Mutating a nanobody against the septation protein SpoVG

The surface of bacterial SpoVG covered by this nanobody is made of β-strands and neighbouring loops, with aromatic and aliphatic side chains lying among polar and charged ones. Structures and binding effects alike come from a structure prediction model, so they are informed guesses and not measurements.

Target sequence: MNISEIRITLRDDNKLKGFASITIDNAFVIRGLKVIEGASGLFIAMPSRKRRDGTFQDIAHPINVETRELMERQVIAAYRKELQRVESGEIPPPERQGSFGGGNGDSVMEERF

Starting nanobody: DVQLVESGGGLVNPGGSLRLSCAASGRTFSTLSMGWFRQAPGKEREFVVAISPGGSIYDAVSLEGRFTISRDNAKNTVYLQINSLRPEDTAVYYCASVDADLGSALRSRSAYDYWGQGTLVTVSS

Here is the predicted structure of the unmutated complex.
């Protein structure tokens, strides 16, 4: 599995640092990954949706450790590159999110189950 | 800093119910995400349920809906209602928080910055 493209959307937030989309083999895109500053460093959360019973379920996820680690490494590297572009002045910084920041990026769709 | 103090643990019979409380202080409670985790002897700390600042609930499917979280922002307190208790629910229950709305990522223990000392729940066999 090759991640052929990664797009990062930065957030000005202490914990939810941004969102990512990944393109697999130039053929398949997964959107809505989250870049999060966890207690022991950055980690990636998979896109999730709310089911009819009110619970949340990942809509995509790696099924083995090797794939999870590869994906996290590459997405975090892309996040750091994007952050460097802001810090160097190449692109403008994101808007501040504040204490009541914007959405958490999870999809809220009604599903018939 | 956020300080979290759990209470309400104890010895219960199988099939019984118990309500745990977690009092939070040190930050504006209404912006905190709150979660419950548990750790059985010899096992890793596992996710039980969480609630976002906006009231969205994230639970563990394997627990079959027996665990219900609620929050009372006026009392800076989050609750865990545990129903239909089984011996395998015996564990130390931990309250956790993070000052952010992280959505479904709240199911990961890595998301939380602040932890309580835990309260022991023992279900007799």
């Amino acid at each position: 599995m090759n991640i052929s493209e990664i797009r990062i959307t930065l957030r000005d937030d202490n914990k939810l640092k941004g969102f990512a989309s990944i393109t697999i083999d130039n053929a398949f895109v997964i959107r809505g990954l989250k870049v999060i500053e966890g207690a022991s460093g950055l980690f990636i959360a998979m896109p999730s949706r709310k089911r009819r019973d009110g619970t949340f379920q990942d809509i995509a996820h790696p099924i083995n450790v090797e794939t999870r680690e590869l994906m996290e490494r590459q997405v975090i590297a892309a996040y750091r590159k994007e952050l460097q572009r802001v810090e160097s002045g190449e692109i403008p910084p994101p808007e501040r999110q504040g204490s009541f920041g914007g959405g958490n990026g999870d999809s809220v769709m009604e599903e018939r189950f | 800093d956020v300080q979290l103090v759990e209470s309400g643990g104890g010895l219960v019979n199988p099939g019984g119910s118990l309500r745990l409380s977690c009092a939070a202080s040190g930050r504006t409670f209404s912006t905190l995400s709150m979660g419950w985790f548990r750790q059985a002897p010899g096992k890793e700390r596992e996710f039980v349920v969480a609630i976002s600042p906006g009231g969205s609930i994230y639970d563990a499917v394997s627990l079959e809906g027996r665990f219900t979280i609620s929050r009372d922002n006026a009392k800076n307190t989050v609750y865990l209602q545990i129903n239909s208790l089984r011996p395998e629910d015996t564990a130390v229950y931990y309250c956790a928080s993070v000052d952010a709305d992280l959505g479904s990522a709240l199911r990961s223990r890595s998301a939380y910055d602040y932890w309580g000392q835990g309260t022991l729940v023992t279900v007799s066999s």

Residues are numbered sequentially along each chain, not by an antibody scheme. Mutations are always in the nanobody, and each round is compared with the parent sequence, the best design up to that point.

The first round makes A100L/D101N/S110L in CDR3. A100 rests on target K15, D101 hydrogen-bonds to target N104, and S110 pairs its backbone with target A39 while touching target F43. Predicted affinity is much lower, and the model cannot place the nanobody with confidence. Added bulk or the lost charge could be responsible, but the effects cannot be separated.

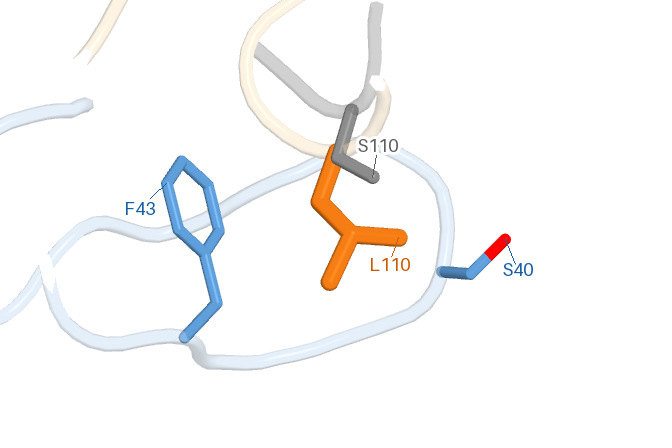
S110L near target S40 and F43, with the old side chain in gray, the new one in orange and target residues in blue. In every panel, a dashed line is a polar contact in that particular model; the description keeps to bonds found in a majority of the models.

Round 2 tests D59Q, at a CDR2 position that only grazes target T55. The mutation is predicted to be beneficial and enters the parent sequence. Glutamine makes the same marginal contact, so the interface does not explain the gain. Removing a negative charge may help.

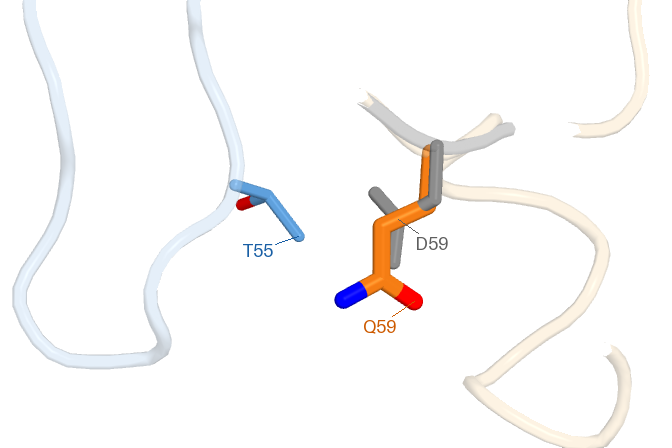
D59Q beside target T55.

In round 3, P53S replaces a CDR2 proline that has no lasting contact with SpoVG. The variant is inferior by the score. Serine also stays clear of the target, and the contacts offer no reason for the decline.

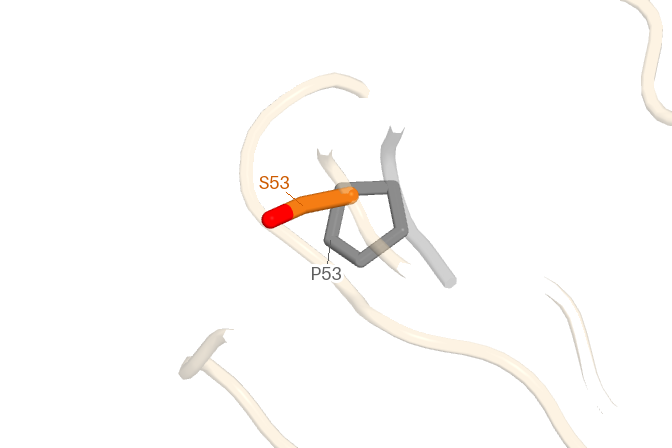
P53S, with no target residue near enough to draw.

Round 4 combines Y58E/V98Q/G103Y. Y58 in CDR2 lies against target F56; in CDR3, V98 lies against target K15, and G103 brushes target K34, N104 and D106. Predicted binding is greatly reduced, and no reliable pose emerges. Two nonpolar contacts are handed to polar residues while a large ring replaces glycine, and any of these changes could be disruptive.

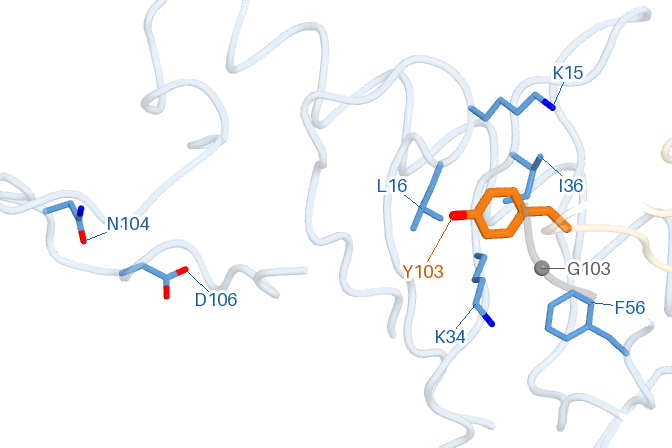
G103Y among target residues including K15, K34, N104 and D106.

S56I, in round 5, alters a CDR2 serine that does not consistently reach the target. Predicted affinity is higher, and the mutation is kept. Isoleucine packs against target F56, probably because its larger, nonpolar side chain can cover aromatic surface that serine leaves exposed.

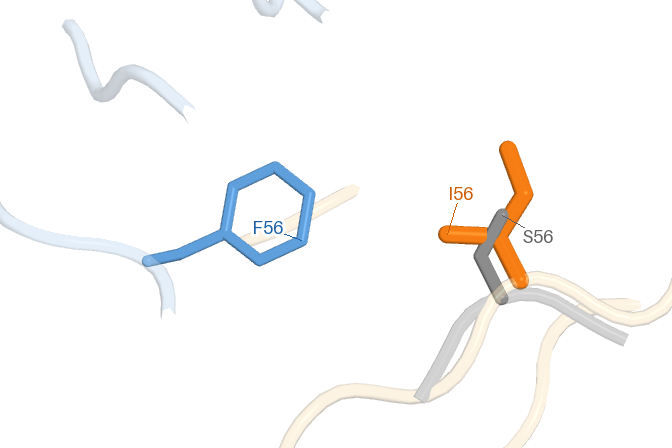
S56I next to target F56.

Round 6 introduces D99N/D101S/L102V in CDR3. The aspartates lightly touch target K15 and N104, respectively, while L102 packs on target K15, L16 and I36 and forms a backbone hydrogen bond to target K34. The combination is predicted to be strongly deleterious, leaving the binding mode uncertain. Valine may be too short, or the loop may need its acidic residues near the target's lysines.

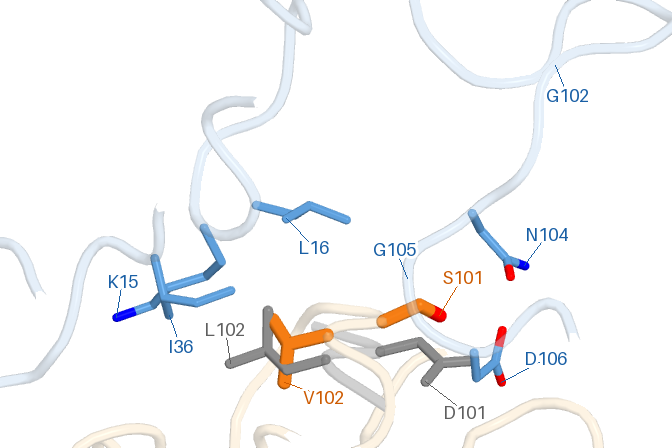
L102V and D101S, with target K15, L16, I36 and N104 among the residues drawn.

For round 7 the mutations are Y58F/S108G. Y58 sits against target F56, and S108 in CDR3 just reaches target F43. Predicted binding is reduced. Phenylalanine preserves the contact with target F56, whereas glycine makes no persistent contact. The cost may come from the missing tyrosine hydroxyl or from a more flexible CDR3.

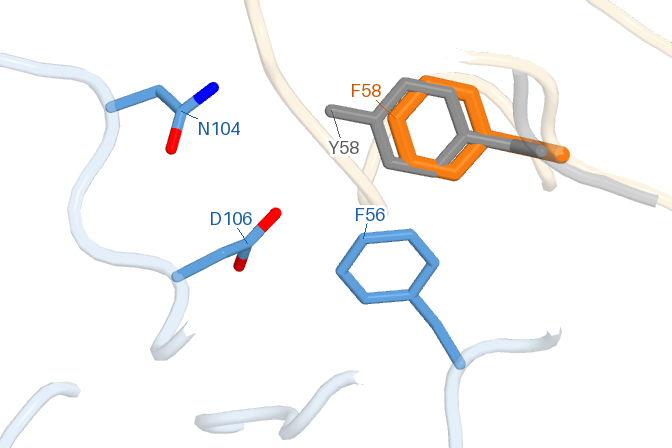
Y58F with target F56, N104 and D106.

Round 8 applies I56T/L102E/R107Y. I56 covers target F56, and L102 contacts target K15, L16, K34 and I36. R107, in CDR3, forms a salt bridge with target D58 and hydrogen bonds to target S48 and the F56 backbone. By the score the variant is far inferior, and its placement is unreliable. Each mutation plausibly hurts, since two make hydrophobic contacts more polar and the third removes a paired charge.

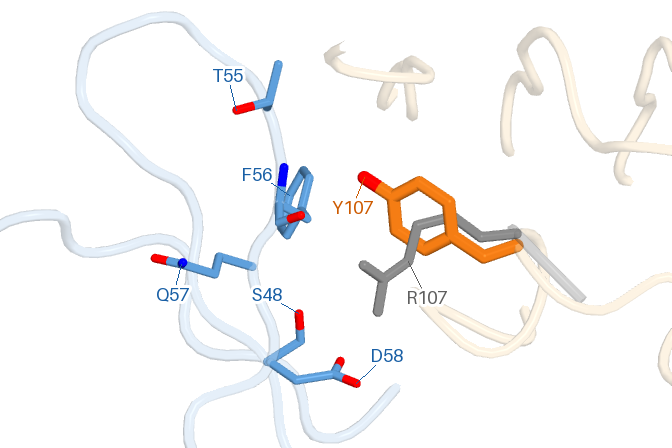
R107Y superimposed on the parent pose, near target S48, F56 and D58.

In round 9, L102I/S110K changes the leucine that lies on target K15, L16 and I36 and the serine that meets target A39 and F43. Predicted binding is improved, and both mutations join the parent sequence. I102 retains the packing on target I36 and the backbone bond to target K34. K110 retains the backbone pairing with target A39 and the contact with target F43, on which nanobody S108 now also packs. CDR3 may be better seated, although neither mutation can be credited alone.

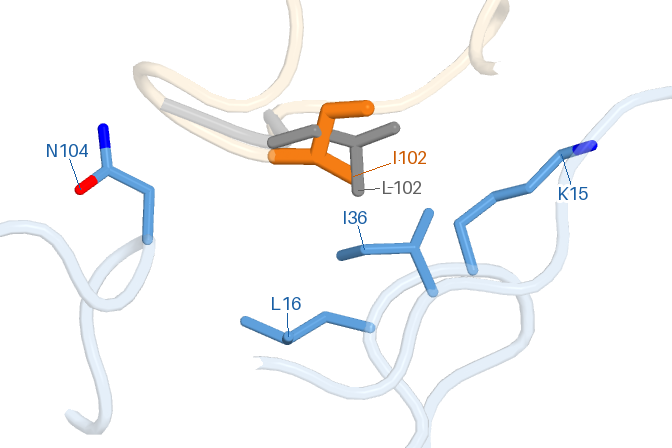
L102I with target K15, L16, I36 and N104.

Round 10 pairs Y58G/R107Y. Both original residues lean on target F56, and R107 also bonds to its backbone and to the charged side chain of target D58. Predicted affinity is far lower, with no dependable pose. Glycine offers nothing to pack and tyrosine cannot form a salt bridge, so this part of the interface probably loses two supports at once.

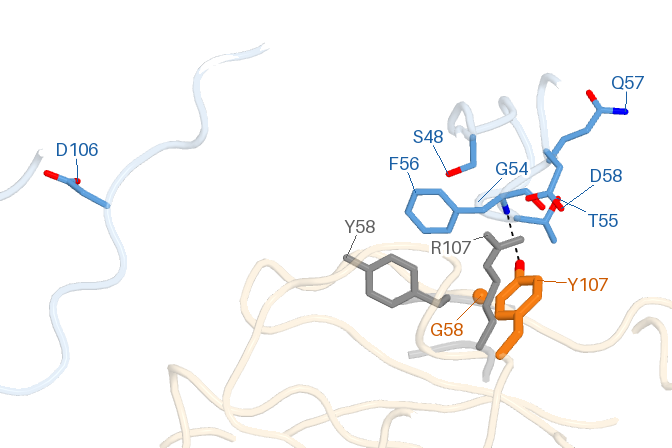
R107Y and Y58G near target S48, F56 and D58.

Round 11 examines S104K/R107N. Nanobody S104, in CDR3, hydrogen-bonds to target S48 and D106 and touches target F56, while R107 engages target F56 and D58. The pair is predicted to be deleterious. N107 makes no stable contact, but K104 takes over the salt bridge to target D58, packs on target S48 and F56, and keeps the backbone bond to target D106. The relocated charge appears to compensate only in part.

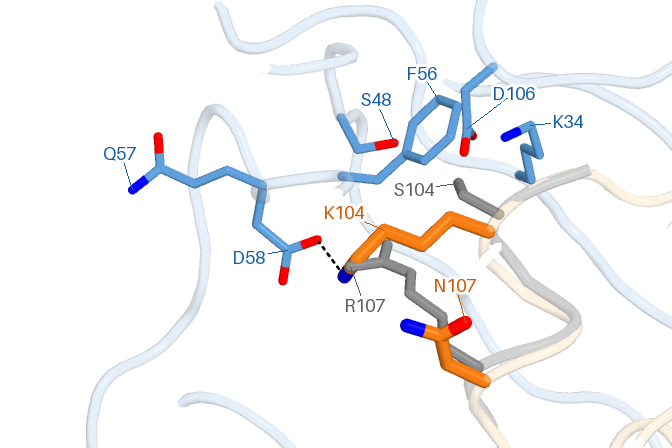
S104K and R107N with target residues including S48, F56, D58 and D106.

A111N/D113N follows in round 12, late in CDR3, where A111 touches target F43 and D113 forms a salt bridge with target K15. The variant is much inferior by the score. The nanobody adopts a different pose, with N111 hydrogen-bonded to target R51 and N113 out of regular contact. A small nonpolar contact and a charge pair are lost together, and either may have helped to hold the original orientation.

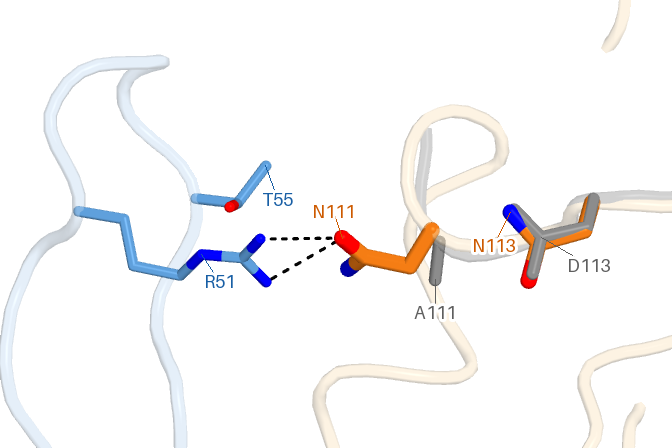
A111N and D113N in a superposition of the two designs, with target R51 and T55.

Round 13 makes R107S alone, replacing the arginine that contacts target F56 and pairs with target D58. Predicted binding is sharply reduced. Serine scarcely reaches target D58. Nearby contacts also rearrange: nanobody I102 loses its backbone bond to target K34, and nanobody S104 bonds to target K34 in place of S48. The long, positive side chain therefore seems to position the surrounding loop as well as supplying a salt bridge.

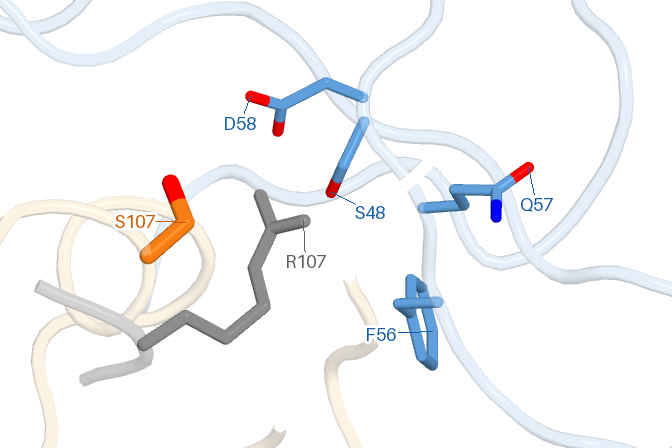
R107S with target S48, F56, Q57 and D58.

In round 14, Y112H changes a CDR3 tyrosine that only skims target A39. The mutation is predicted to be roughly neutral, and the parent sequence stands. Histidine is equally peripheral, which suggests that the interface depends little on this ring.

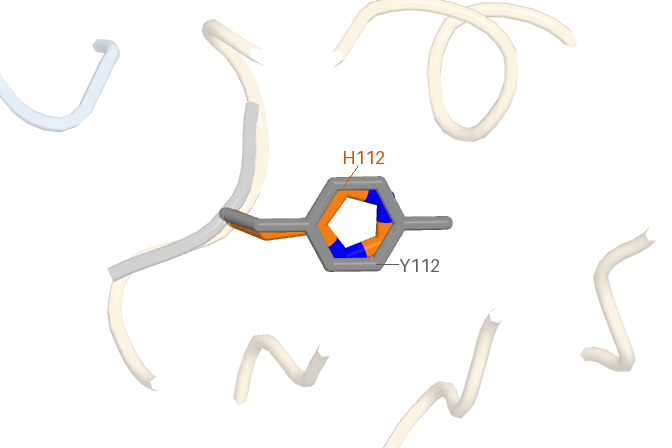
Y112H, with no target residue within drawing distance.

Round 15 brings together I102W/R107N/K110M. I102 contacts target K34 and I36, R107 target F56 and D58, and K110 target A39 and F43. Predicted affinity falls steeply. In a different pose, W102 lies on target K15, I36 and F43, N107 bonds to target R68, and M110 touches target S40, G41 and F43. These contacts apparently cannot replace the original salt bridge and backbone bonds. The bulk of tryptophan may add to the effect of losing arginine.

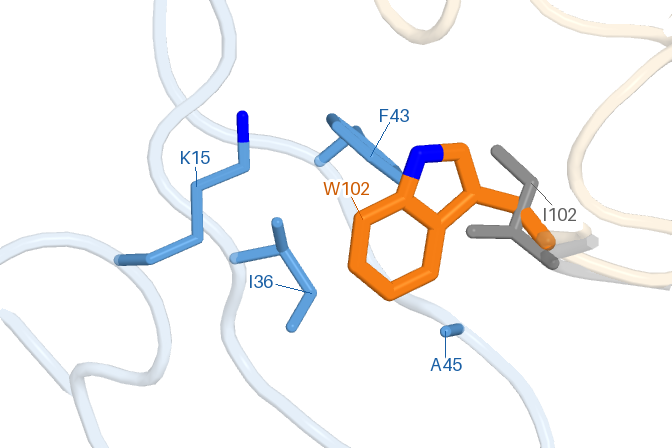
I102W in an overlay of the two designs, with target K15, I36, F43 and A45.

The mutations in round 16 are I57M/G103K/A111I. I57 in CDR2 grazes target G54 and F56, G103 grazes target K34, N104 and D106, and A111 packs on target F43. Together they are predicted to be highly deleterious. M57 and I111 keep their predecessors' contacts, K103 only brushes target K34, and nanobody I102 no longer packs on target I36. Larger side chains may displace CDR3, and the new lysine may be repelled by target K34.

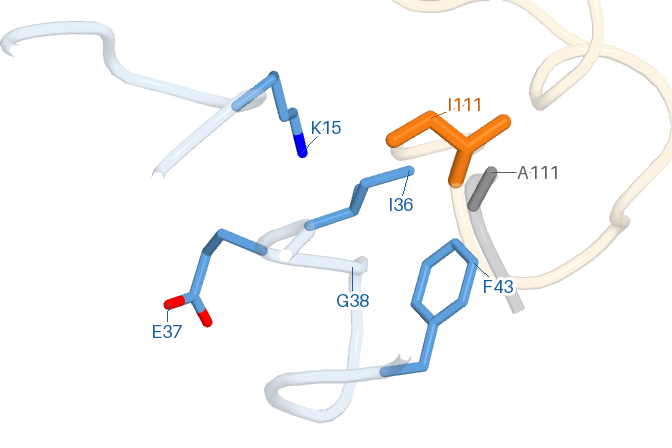
A111I with target residues including I36, G38 and F43.

Round 17 tests Y58I/I102F/S104D. Y58 lies on target F56, I102 contacts target K34 and I36, and S104 hydrogen-bonds to target S48 and D106. The result is inferior by the score. The pose changes, leaving I58 without a regular partner, F102 on target I36 and F43, and D104 against target H61 with a backbone bond to target D58. An aspartate would plausibly be unwelcome beside target D106, though the altered shapes at the other two positions could matter as much.

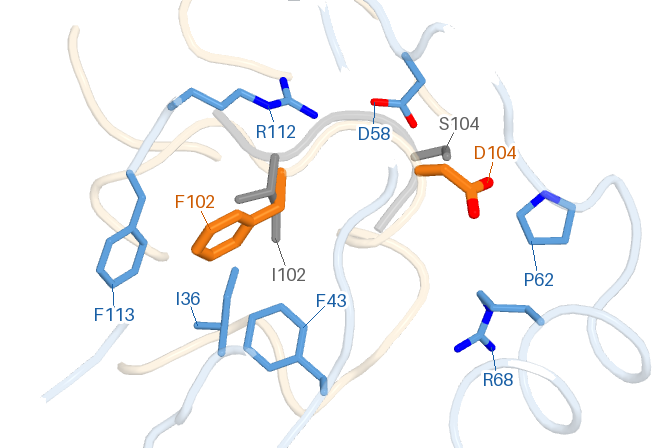
I102F and S104D with the two designs overlaid, showing target residues including I36, F43 and D58.

Round 18 makes Y58W, enlarging the ring that rests on target F56. Predicted binding is greatly reduced. Tryptophan still packs there, but the pose shifts. Although nanobody A105 gains contact with target F43, S104 loses target S48 and F56, and R107 loses its bond to the target F56 backbone. The larger ring probably cannot fit without pushing these CDR3 residues off their partners.

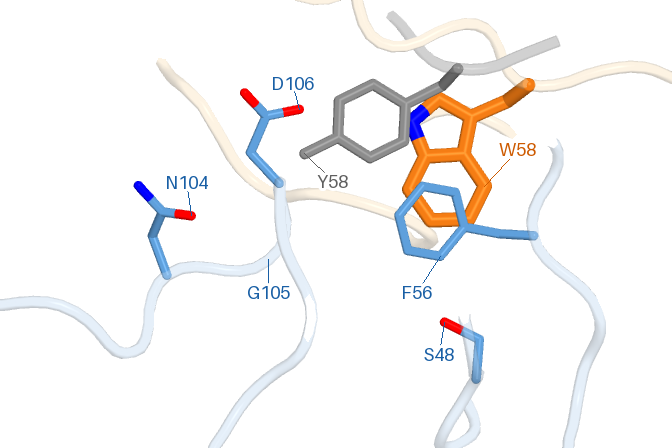
Y58W with target residues including F56, N104 and D106.

Round 19 combines P53S/S104N/Y112H. P53 has no regular target contact, S104 contacts target S48, F56 and D106, and Y112 skims target A39. Predicted affinity is higher, and all three mutations are retained. The new asparagine hydrogen-bonds to target K34, S48 and the M46 backbone, and keeps the backbone bond to target D106. Nanobody Q59, D101 and A105 gain packing on target T55, N104 and F43, respectively, while S53 and H112 remain peripheral. An amide can both donate and accept hydrogen bonds, which suits this polar site. S104N is the likeliest source of the gain, since the other two mutations did not help singly, but it is never tested alone.

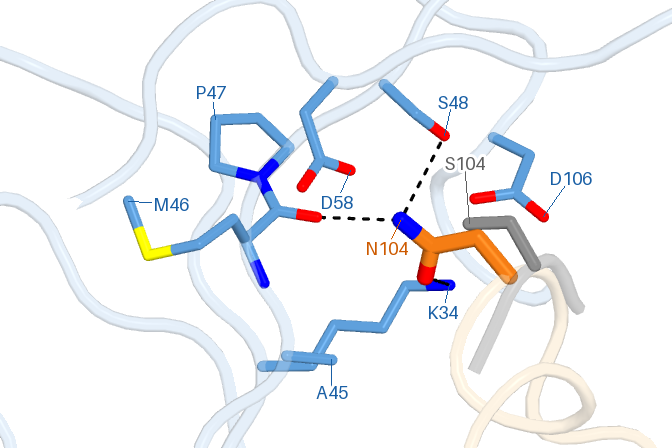
S104N among target residues including K34, M46, S48 and D106.

The round 19 design is the best overall. It carries P53S/S56I/D59Q/L102I/S104N/S110K/Y112H, is far superior to the starting nanobody by the score, and has a confidently predicted interface.

Final nanobody: DVQLVESGGGLVNPGGSLRLSCAASGRTFSTLSMGWFRQAPGKEREFVVAISSGGIIYQAVSLEGRFTISRDNAKNTVYLQINSLRPEDTAVYYCASVDADIGNALRSRKAHDYWGQGTLVTVSS

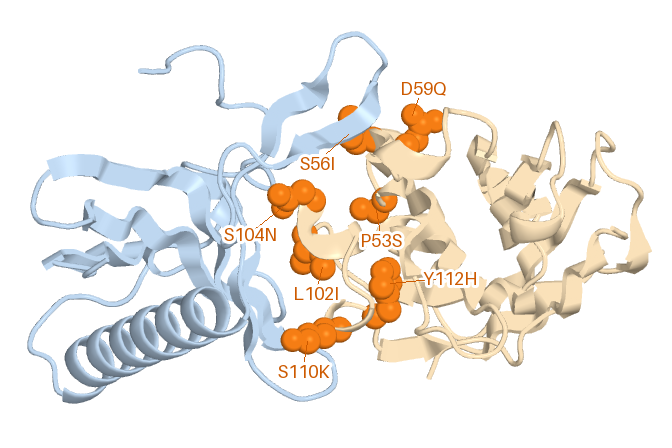
The final complex, with SpoVG in pale blue, the nanobody in pale orange and the side chains that differ from the start as orange spheres.

Against this surface, the predictions favor a CDR3 anchored by complementary charges. Arginine at 107, paired with target D58, has the clearest support, while the evidence for aspartate at 113 opposite target K15 comes only from a combined mutation. Between them, the preferred residues are a medium-sized aliphatic at 102 on target I36 and a neutral hydrogen-bonding side chain, best seen with asparagine, at 104. Small residues at 105, 108 and 111 lie on target F43, and the backbones of 102 and 110 bond to target K34 and A39.

In CDR2, the predictions favor covering target F56 with isoleucine at 56 and tyrosine at 58, whose side chain is also within hydrogen-bonding reach of target N104 and D106 in the final model. Glutamine is preferred to aspartate at 59. The clearest things to avoid are removing the arginine at 107 and enlarging 58 to tryptophan. Less certainly, because they appear only in combinations, the predictions also disfavor aromatic or acidic residues at 102, charge at 104, and added bulk at 103 or 111.